A helical protein surface that mixes greasy side chains with charged ones poses an awkward chemical problem: a binder has to cover the hydrophobic patches without stranding the nearby charges away from water. Our target, a Sigma-70 region 4 family protein from Eubacteriales, presents such a surface, and our binder is a nanobody. Every structure and binding effect here is predicted, and none is measured.

Target sequence: MKRDVTVEWLLKNYRENKAEIQMLSYGLDLRAIQYDKDNVQTSNKSDLSDIVVVREKRLIELMQYVSDAEALLDSLEDRDRFIIESTFIKGKTHIKVASALNLSSEDAVSKAKSRILKDLRIFYNKVKRYREEAKGA

Starting nanobody: QVQLVESGGGLVQAGGSLRLSCAASGITISKYSMGWYRQAPGKERELVAGILRSGGTTYYADSVKGRFTISRDNAKNTVYLQMNSLKPEDTAVYYCAASRFYGFIIDYWGQGTQVTVSS

Modelled complex:
């Protein structure tokens, strides 16, 4: 297995992973092209191929992380989704979320988040198992 | 029963344009990451373009960046690939693909549509 990708990591890094996809799609291509031109006399063409392969592999990996995060959010009912989006993605405080939902305290938000994350971990473990079985087939 | 049906392929001169469509039935594409793959004779099938379920995140292979545009119309349950500035190297069978949880591993494939770019 690669790095230990958790539900929390996918949610916390959702916006950053989306931004990295955009950066690698446009920014790195320009640098790779410019670097190759500047080093034509001293570098070999296999170095450019390796850079392109690594970048495409990273892009596909990031697309998978973002897709998994979206699937996790889609598995939630509207209220639970609001809690997770507001706290993990939008960075709103538990007090602000409790107020928006007419909950008695920020502790109610914390308890709801813990329950939701437990359910999402169970769901995501099934996804990981299915993915591993598909690779073995 | 899930079906992905590609259309819009054909023969086109180099420099020309085509628009591929993928009409889905049996699934709601708003719950799927959608992609276009292509396979030229003797080559491995390769990912050309992908679009996540949110519609705001797209991927393009380096060979097609700036020339191809993937889009989705959830109301019509259809994904598109606009192909501009076509080159003979773009000649391949193009496949629509849907992925629920993987982005990388495909749950459903279309049957494919041929694109031939003459020089």
């Amino acid at each position: 297995m690669k790095r230990d990708v958790t539900v929390e990591w996918l949610l916390k890094n959702y916006r950053e992973n989306k931004a990295e996809i955009q950066m690698l799609s446009y920014g790195l291509d320009l640098r790779a092209i410019q670097y190759d031109k500047d080093n034509v006399q001293t570098s070999n063409k296999s170095d450019l191929s390796d850079i392109v392969v690594v970048r495409e592999k990273r892009l596909i990996e990031l697309m998978q992380y973002v897709s998994d995060a979206e699937a996790l959010l889609d598995s939630l009912e509207d209220r639970d989704r609001f809690i997770i989006e507001s706290t993990f993605i939008k960075g709103k405080t538990h007090i602000k979320v409790a107020s928006a939902l007419n909950l008695s305290s920020e502790d109610a938000v914390s308890k709801a988040k813990s329950r939701i994350l437990k359910d999402l971990r169970i769901f995501y473990n099934k996804v990981k198992r299915y993915r591993e079985e598909a690779k073995g087939a | 029963q899930v079906q992905l049906v590609e259309s819009g392929g054909g023969l086109v001169q180099a420099g020309g344009s085509l628009r591929l469509s993928c009409a889905a039935s049996g699934i709601t594409i708003s719950k799927y990451s959608m992609g276009w793959y292509r396979q030229a004779p003797g080559k491995e099938r390769e990912l050309v373009a992908g679009i996540l379920r949110s519609g705001g995140t797209t991927y393009y292979a380096d060979s097609v960046k700036g020339r191809f545009t993937i889009s989705r119309d959830n109301a019509k349950n259809t994904v598109y690939l606009q192909m501009n500035s076509l080159k003979p190297e773009d000649t391949a069978v193009y496949y629509c693909a849907a992925s629920r949880f993987y982005g990388f591993i495909i749950d459903y494939w279309g049957q494919g549509t041929q694109v031939t770019v003459s020089s």

Numbering runs sequentially along each chain, with no antibody scheme, and CDR1 to CDR3 are the nanobody's binding loops. Each design makes one replacement in the reference, meaning the best nanobody so far.

Problem: Asp107 in CDR3 only grazes target Tyr130. If our budget covers only designs that improve binding, does Asp107→Leu qualify?

Solution: It doesn't; predicted binding goes down. No reliable bound arrangement emerges, and so faint an original contact does not explain the loss.

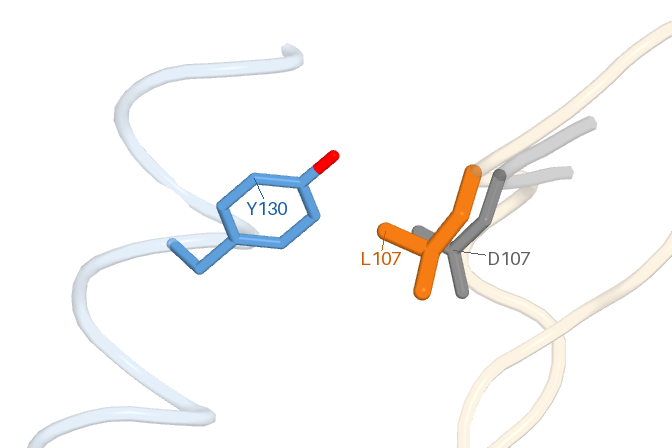
Asp107→Leu beside target Tyr130, with the old side chain in gray, the new one in orange and the target in blue. Dashes in these pictures mark polar contacts in a single prediction; only those that persist from model to model count as bonds in the text.

Problem: Leu52 in CDR2 rests against target Met63, Val66 and Ser67. What does Leu52→Phe do to binding?

Solution: It weakens predicted binding, and the nanobody's placement becomes uncertain. A rigid ring is probably too bulky for the space that leucine fills.

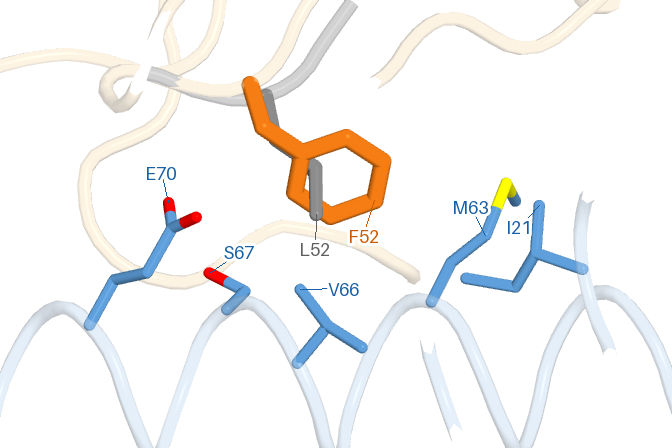
Leu52→Phe with target Ile21, Met63, Val66, Ser67 and Glu70.

Problem: Ser54 in CDR2 makes side-chain and backbone hydrogen bonds to target Glu70. Is Ser54→Pro expected to increase affinity?

Solution: No; a decrease is expected, with no convincing complex. Proline can donate neither hydrogen bond, and its ring may also force the loop out of shape.

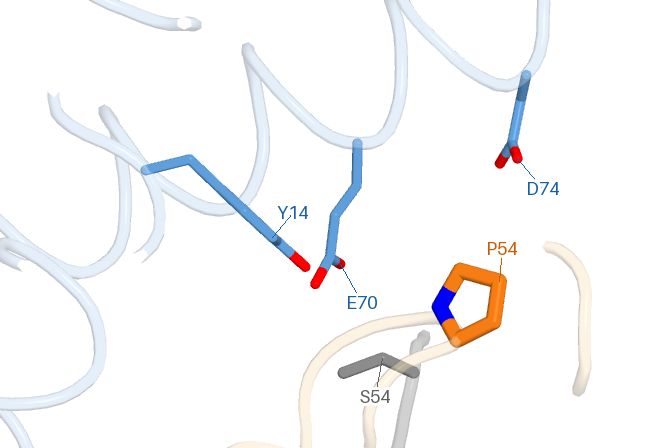
Ser54→Pro with target Tyr14, Glu70 and Asp74.

Problem: Tyr59 in CDR2 lies against target Leu59 and Met63. By our best estimate, does Tyr59→Ser strengthen, weaken or preserve binding?

Solution: It preserves binding, by this estimate, and the reference stays. Serine still touches target Met63, and binder Asp62 now meets target Glu56. Two backbone-mediated hydrogen bonds disappear, from binder Ser54 to target Glu70 and from binder Lys65 to target Ser25. The ring seems dispensable here.

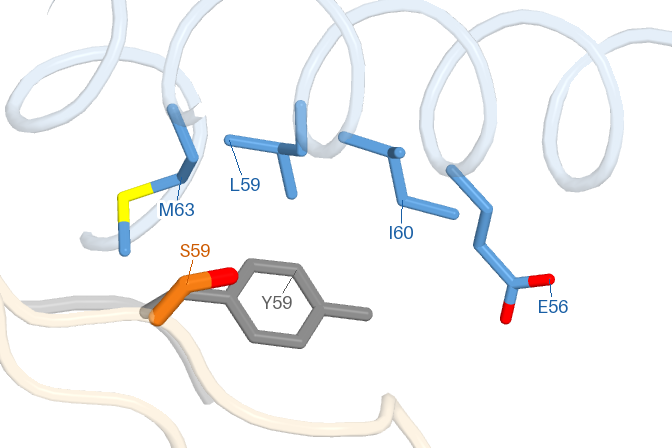
Tyr59→Ser with target Glu56, Leu59, Ile60 and Met63.

Problem: Tyr102 in CDR3 lightly brushes target Gln64 and Arg131. Does Tyr102→Ala earn a place in a budget reserved for improvements?

Solution: It doesn't; modelled binding falls, leaving no dependable structure. Those light contacts hardly explain it, although a large side chain might support the loop's shape.

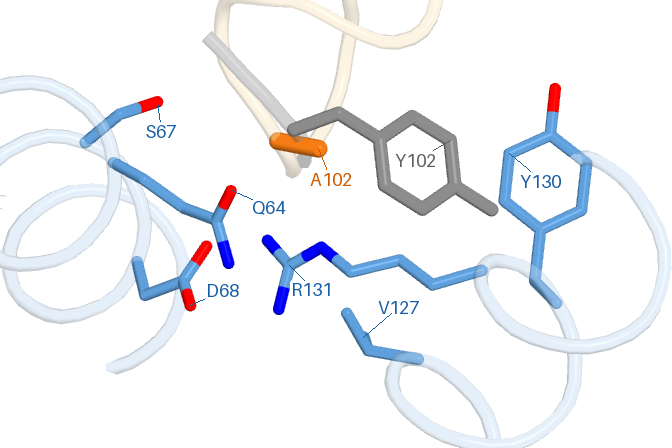
Tyr102→Ala with target Gln64, Ser67, Asp68 and Arg131.

Problem: Arg100 in CDR3 makes marginal contact with target Ser67 and Tyr130. What does Arg100→Tyr do to binding?

Solution: It strengthens predicted binding, and this design becomes the reference. Tyrosine itself only skims target Ser67, but other contacts shift. Binder Tyr59 gains target Ile60, binder Asp62 gains target Glu56, and binder Phe104 moves from target Ile60 to Lys135. The backbone-mediated bonds from binder Ser54 and Lys65 to target Glu70 and Ser25 are lost. Exchanging a flexible cation for a neutral ring may help indirectly, by letting CDR3 settle differently.

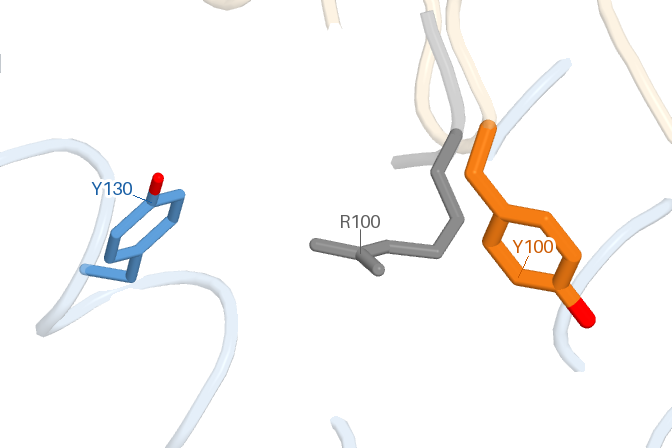
Arg100→Tyr with target Tyr130.

Problem: Gly56 in CDR2 has no lasting contact with the target. Should we expect Gly56→Tyr to raise affinity?

Solution: No; a decrease is expected. Tyrosine finds no stable partner either, so contacts give no explanation. The loop may need glycine's backbone freedom.

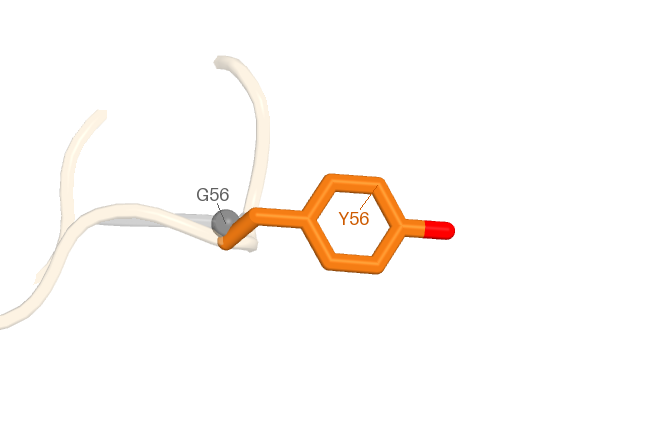
Gly56→Tyr, with no target residue near enough to draw.

Problem: Ser54 in CDR2 retains a hydrogen bond to target Glu70. Is Ser54→Lys likely to strengthen, weaken or preserve binding?

Solution: It is predicted to preserve binding, so the reference stands. Lysine leans on target Glu70 and forms a salt bridge with target Asp74, while binder Lys65 regains its bond to the backbone of target Ser25. The new positive charge also sits near target Arg81, and that repulsion may cancel the gains.

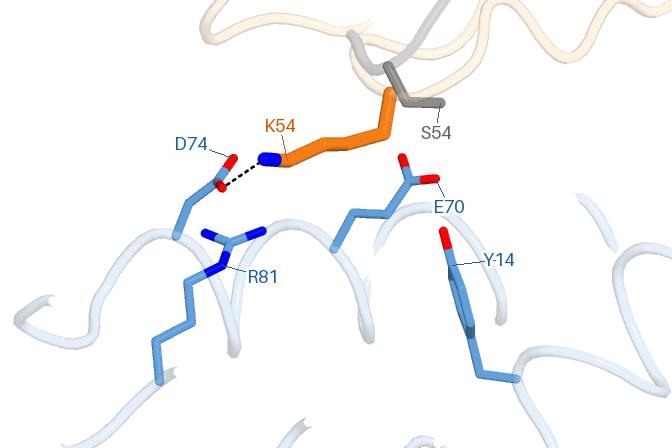
Ser54→Lys with target Tyr14, Glu70, Asp74 and Arg81.

Problem: Leu52 in CDR2 still nestles against target Met63, Val66 and Ser67. If we pay only for tighter binding, does Leu52→Tyr qualify?

Solution: It doesn't; predicted binding drops sharply, and the complex is poorly defined. Both aromatic replacements at this position lose ground, suggesting a space too tight for a ring. Tyrosine's hydroxyl may add the cost of burying a polar group.

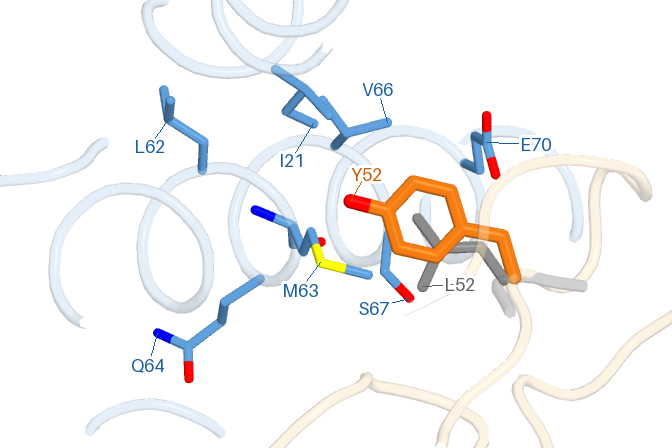
Leu52→Tyr with target Ile21, Met63, Val66 and Ser67.

Problem: Phe101 in CDR3 sits among target Asp68, Ala71, Phe123 and Val127. What does Phe101→Asn do to binding?

Solution: It greatly weakens computed binding, with no trustworthy placement. A small polar amide is probably a poor substitute for a ring in this mostly hydrophobic pocket.

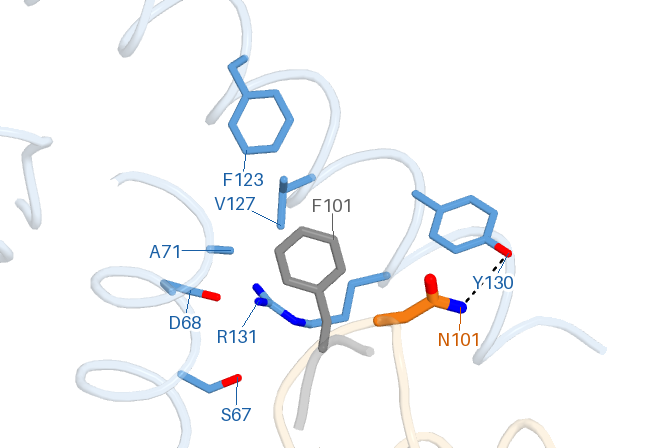
Phe101→Asn with target Asp68, Ala71, Phe123 and Val127.

Problem: Arg53 in CDR2 touches target Ala71 and forms a salt bridge with target Asp74. Is Arg53→His expected to increase affinity?

Solution: No; affinity is expected to fall, and the binding geometry is unresolved. Histidine is shorter and mostly uncharged, so it probably cannot match arginine's reach along this acidic stretch.

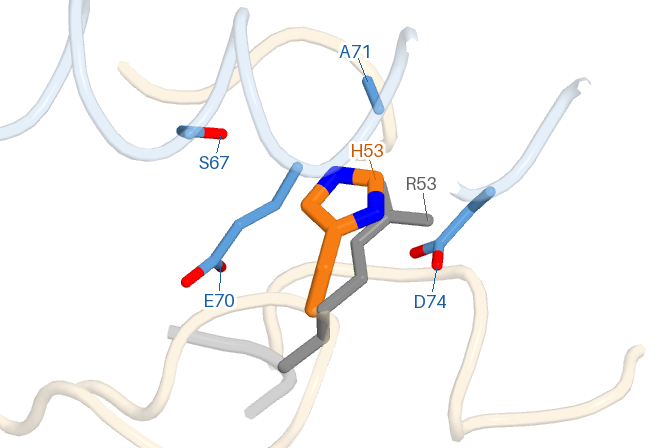
Arg53→His with target Ser67, Glu70, Ala71 and Asp74.

Problem: Back in CDR3, Phe101 contacts target Asp68, Ala71, Phe123 and Val127. What is our estimate for Phe101→Ile: stronger, weaker or unchanged binding?

Solution: Much weaker, by this estimate, with no credible bound structure. Isoleucine is hydrophobic yet fares badly, as asparagine does, so the pocket appears to need the ring's size and flat shape too.

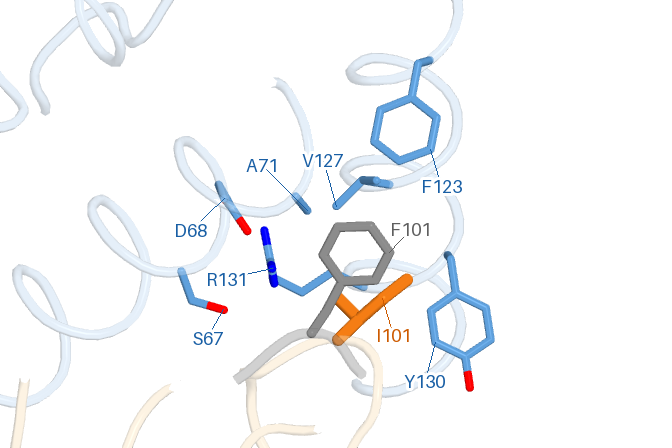
Phe101→Ile with target Asp68, Ala71, Phe123 and Val127.

Problem: Ile105 in CDR3 presses against target Tyr130 and Ala134. Does Ile105→Gly make the cut if we fund only improvements?

Solution: It does; predicted binding rises greatly, and this is the new reference. Glycine scarcely touches target Arg131, but binder Leu47, Tyr100 and Phe101 gain contacts with target Ile60, Phe123 and Leu72, respectively. Binder Tyr102 loses a backbone hydrogen bond to target Ser67, and binder Phe104 leaves target Lys135. Removing a branched side chain plausibly frees the loop to seat its aromatic rings more snugly.

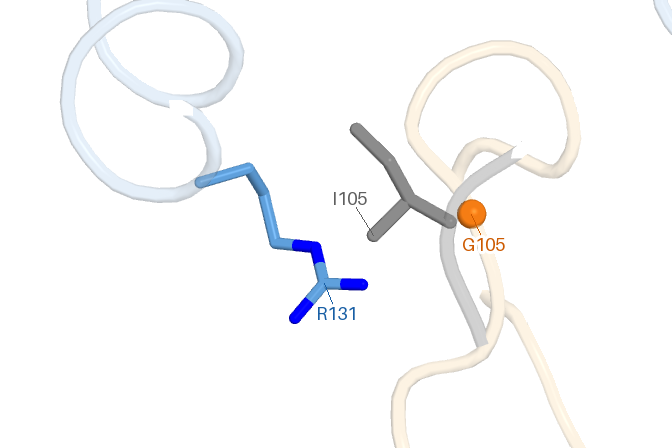
Ile105→Gly with target Arg131, showing the old binder laid onto the new pose.

Problem: Phe104 in CDR3 now lies along target Tyr124, Val127, Lys128 and Arg131, with a backbone hydrogen bond to that arginine. What does Phe104→Tyr do to binding?

Solution: Nothing notable; predicted binding holds steady, and the reference is unchanged. Tyrosine keeps those contacts and adds a hydrogen bond to the backbone of target Tyr124. That bond may merely repay the cost of taking the hydroxyl out of water.

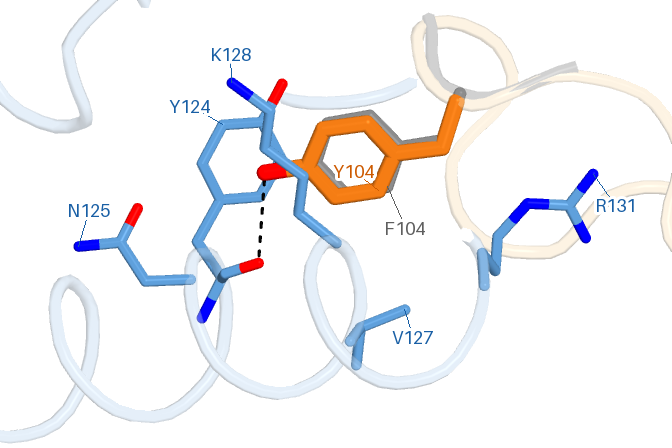
Phe104→Tyr with target Tyr124, Val127, Lys128 and Arg131.

Problem: Tyr102 in CDR3 now rests on target Met63, Gln64 and Ser67, with a backbone hydrogen bond to target Asp68. Is Tyr102→Phe expected to increase affinity?

Solution: Yes, an increase is expected, and this design becomes the reference. The backbone bond survives, and the ring contacts target Ile60, Met63 and Gln64. Without its hydroxyl, it probably suits the hydrophobic part of this helix better, while keeping the bulk that alanine lacks.

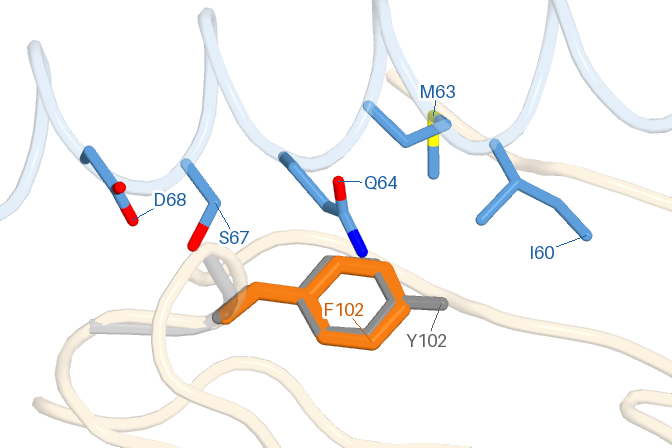
Tyr102→Phe with target Ile60, Met63, Gln64, Ser67 and Asp68.

Problem: Thr58 in CDR2 just reaches target Ile21 and Met63. Would we estimate that Thr58→Val strengthens, weakens or preserves binding?

Solution: It preserves binding, by this estimate, so threonine stays. Valine has a similar shape and makes the same glancing contacts, probably too slight for extra hydrophobicity to matter.

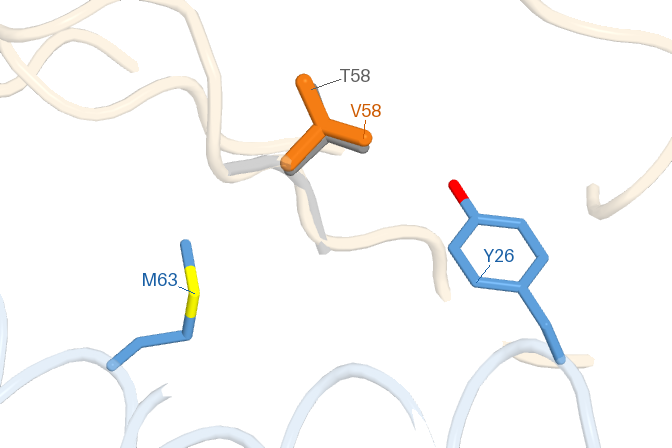
Thr58→Val with target Tyr26 and Met63.

Problem: Phe101 in CDR3 is now surrounded by target Asp68, Ala71, Leu72, Phe123, Tyr124 and Val127. On our improvements-only budget, does Phe101→Tyr qualify?

Solution: It doesn't; modelled binding falls steeply. Of those contacts, tyrosine keeps only target Val127. Binder Leu47, Lys65 and Tyr100 lose their respective links to target Ile60, Ser25 and Phe123, although binder Phe102 gains a backbone hydrogen bond to target Ser67. The pocket seems to lack room or a partner for the hydroxyl.

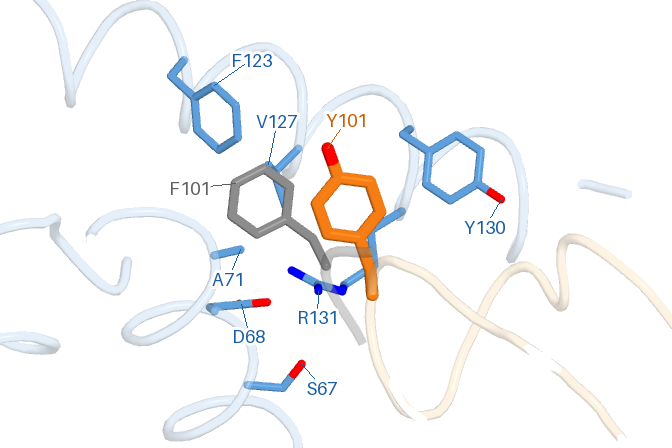
Phe101→Tyr with target Asp68, Ala71, Phe123 and Val127.

Problem: Ser54 in CDR2 still hydrogen-bonds to target Glu70. What does Ser54→Asn do to binding?

Solution: Nothing notable; computed binding is about the same, and serine stays. Asparagine only brushes target Glu70, which suggests that serine's hydrogen bond contributes little and that proline's trouble lies in its backbone constraint.

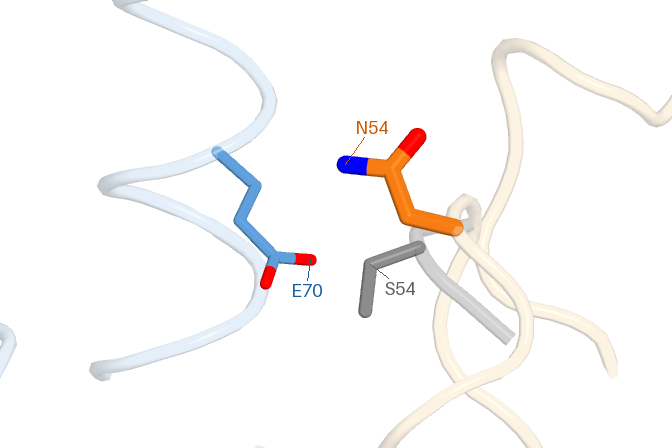
Ser54→Asn with target Glu70.

The best design overall carries Arg100→Tyr, Ile105→Gly and Tyr102→Phe, all in CDR3. It is predicted to bind far better than the starting nanobody, and its interface is modelled with confidence.

Final nanobody: QVQLVESGGGLVQAGGSLRLSCAASGITISKYSMGWYRQAPGKERELVAGILRSGGTTYYADSVKGRFTISRDNAKNTVYLQMNSLKPEDTAVYYCAASYFFGFGIDYWGQGTQVTVSS

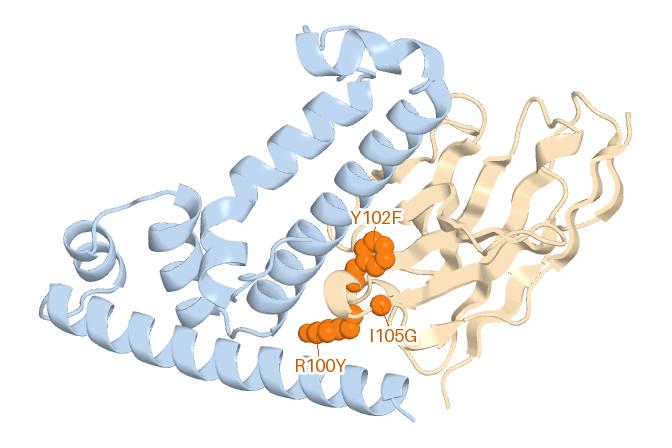
The final complex, with the target in pale blue, the binder in pale orange and the side chains that differ from the start as orange spheres.

So what does this target want from a binder? The predictions favor an aromatic CDR3 with room to settle. Binder Phe101 is the most demanding position, filling the pocket around target Ala71, Leu72, Phe123 and Val127, where asparagine, isoleucine and even tyrosine fare far worse. Beside it, the models prefer tyrosine to arginine at 100 and phenylalanine at 102, accept either ring at 104, and strongly favor glycine over isoleucine at 105. Polar contacts frame these rings: the loop's backbone hydrogen-bonds to target Asp68 and Arg131, and binder Asp107 ends up in a salt bridge with that arginine.

In CDR2, the predictions favor aliphatic Leu52 against target Met63 and Val66, long-reaching Arg53 and flexible Gly56. Binder positions 54, 58 and 59 tolerate some change without a predicted gain. The replacements to avoid are rings at 52, histidine at 53, proline at 54, tyrosine at 56, alanine at 102, leucine at 107 and, above all, those that disturb the plain phenyl ring at 101.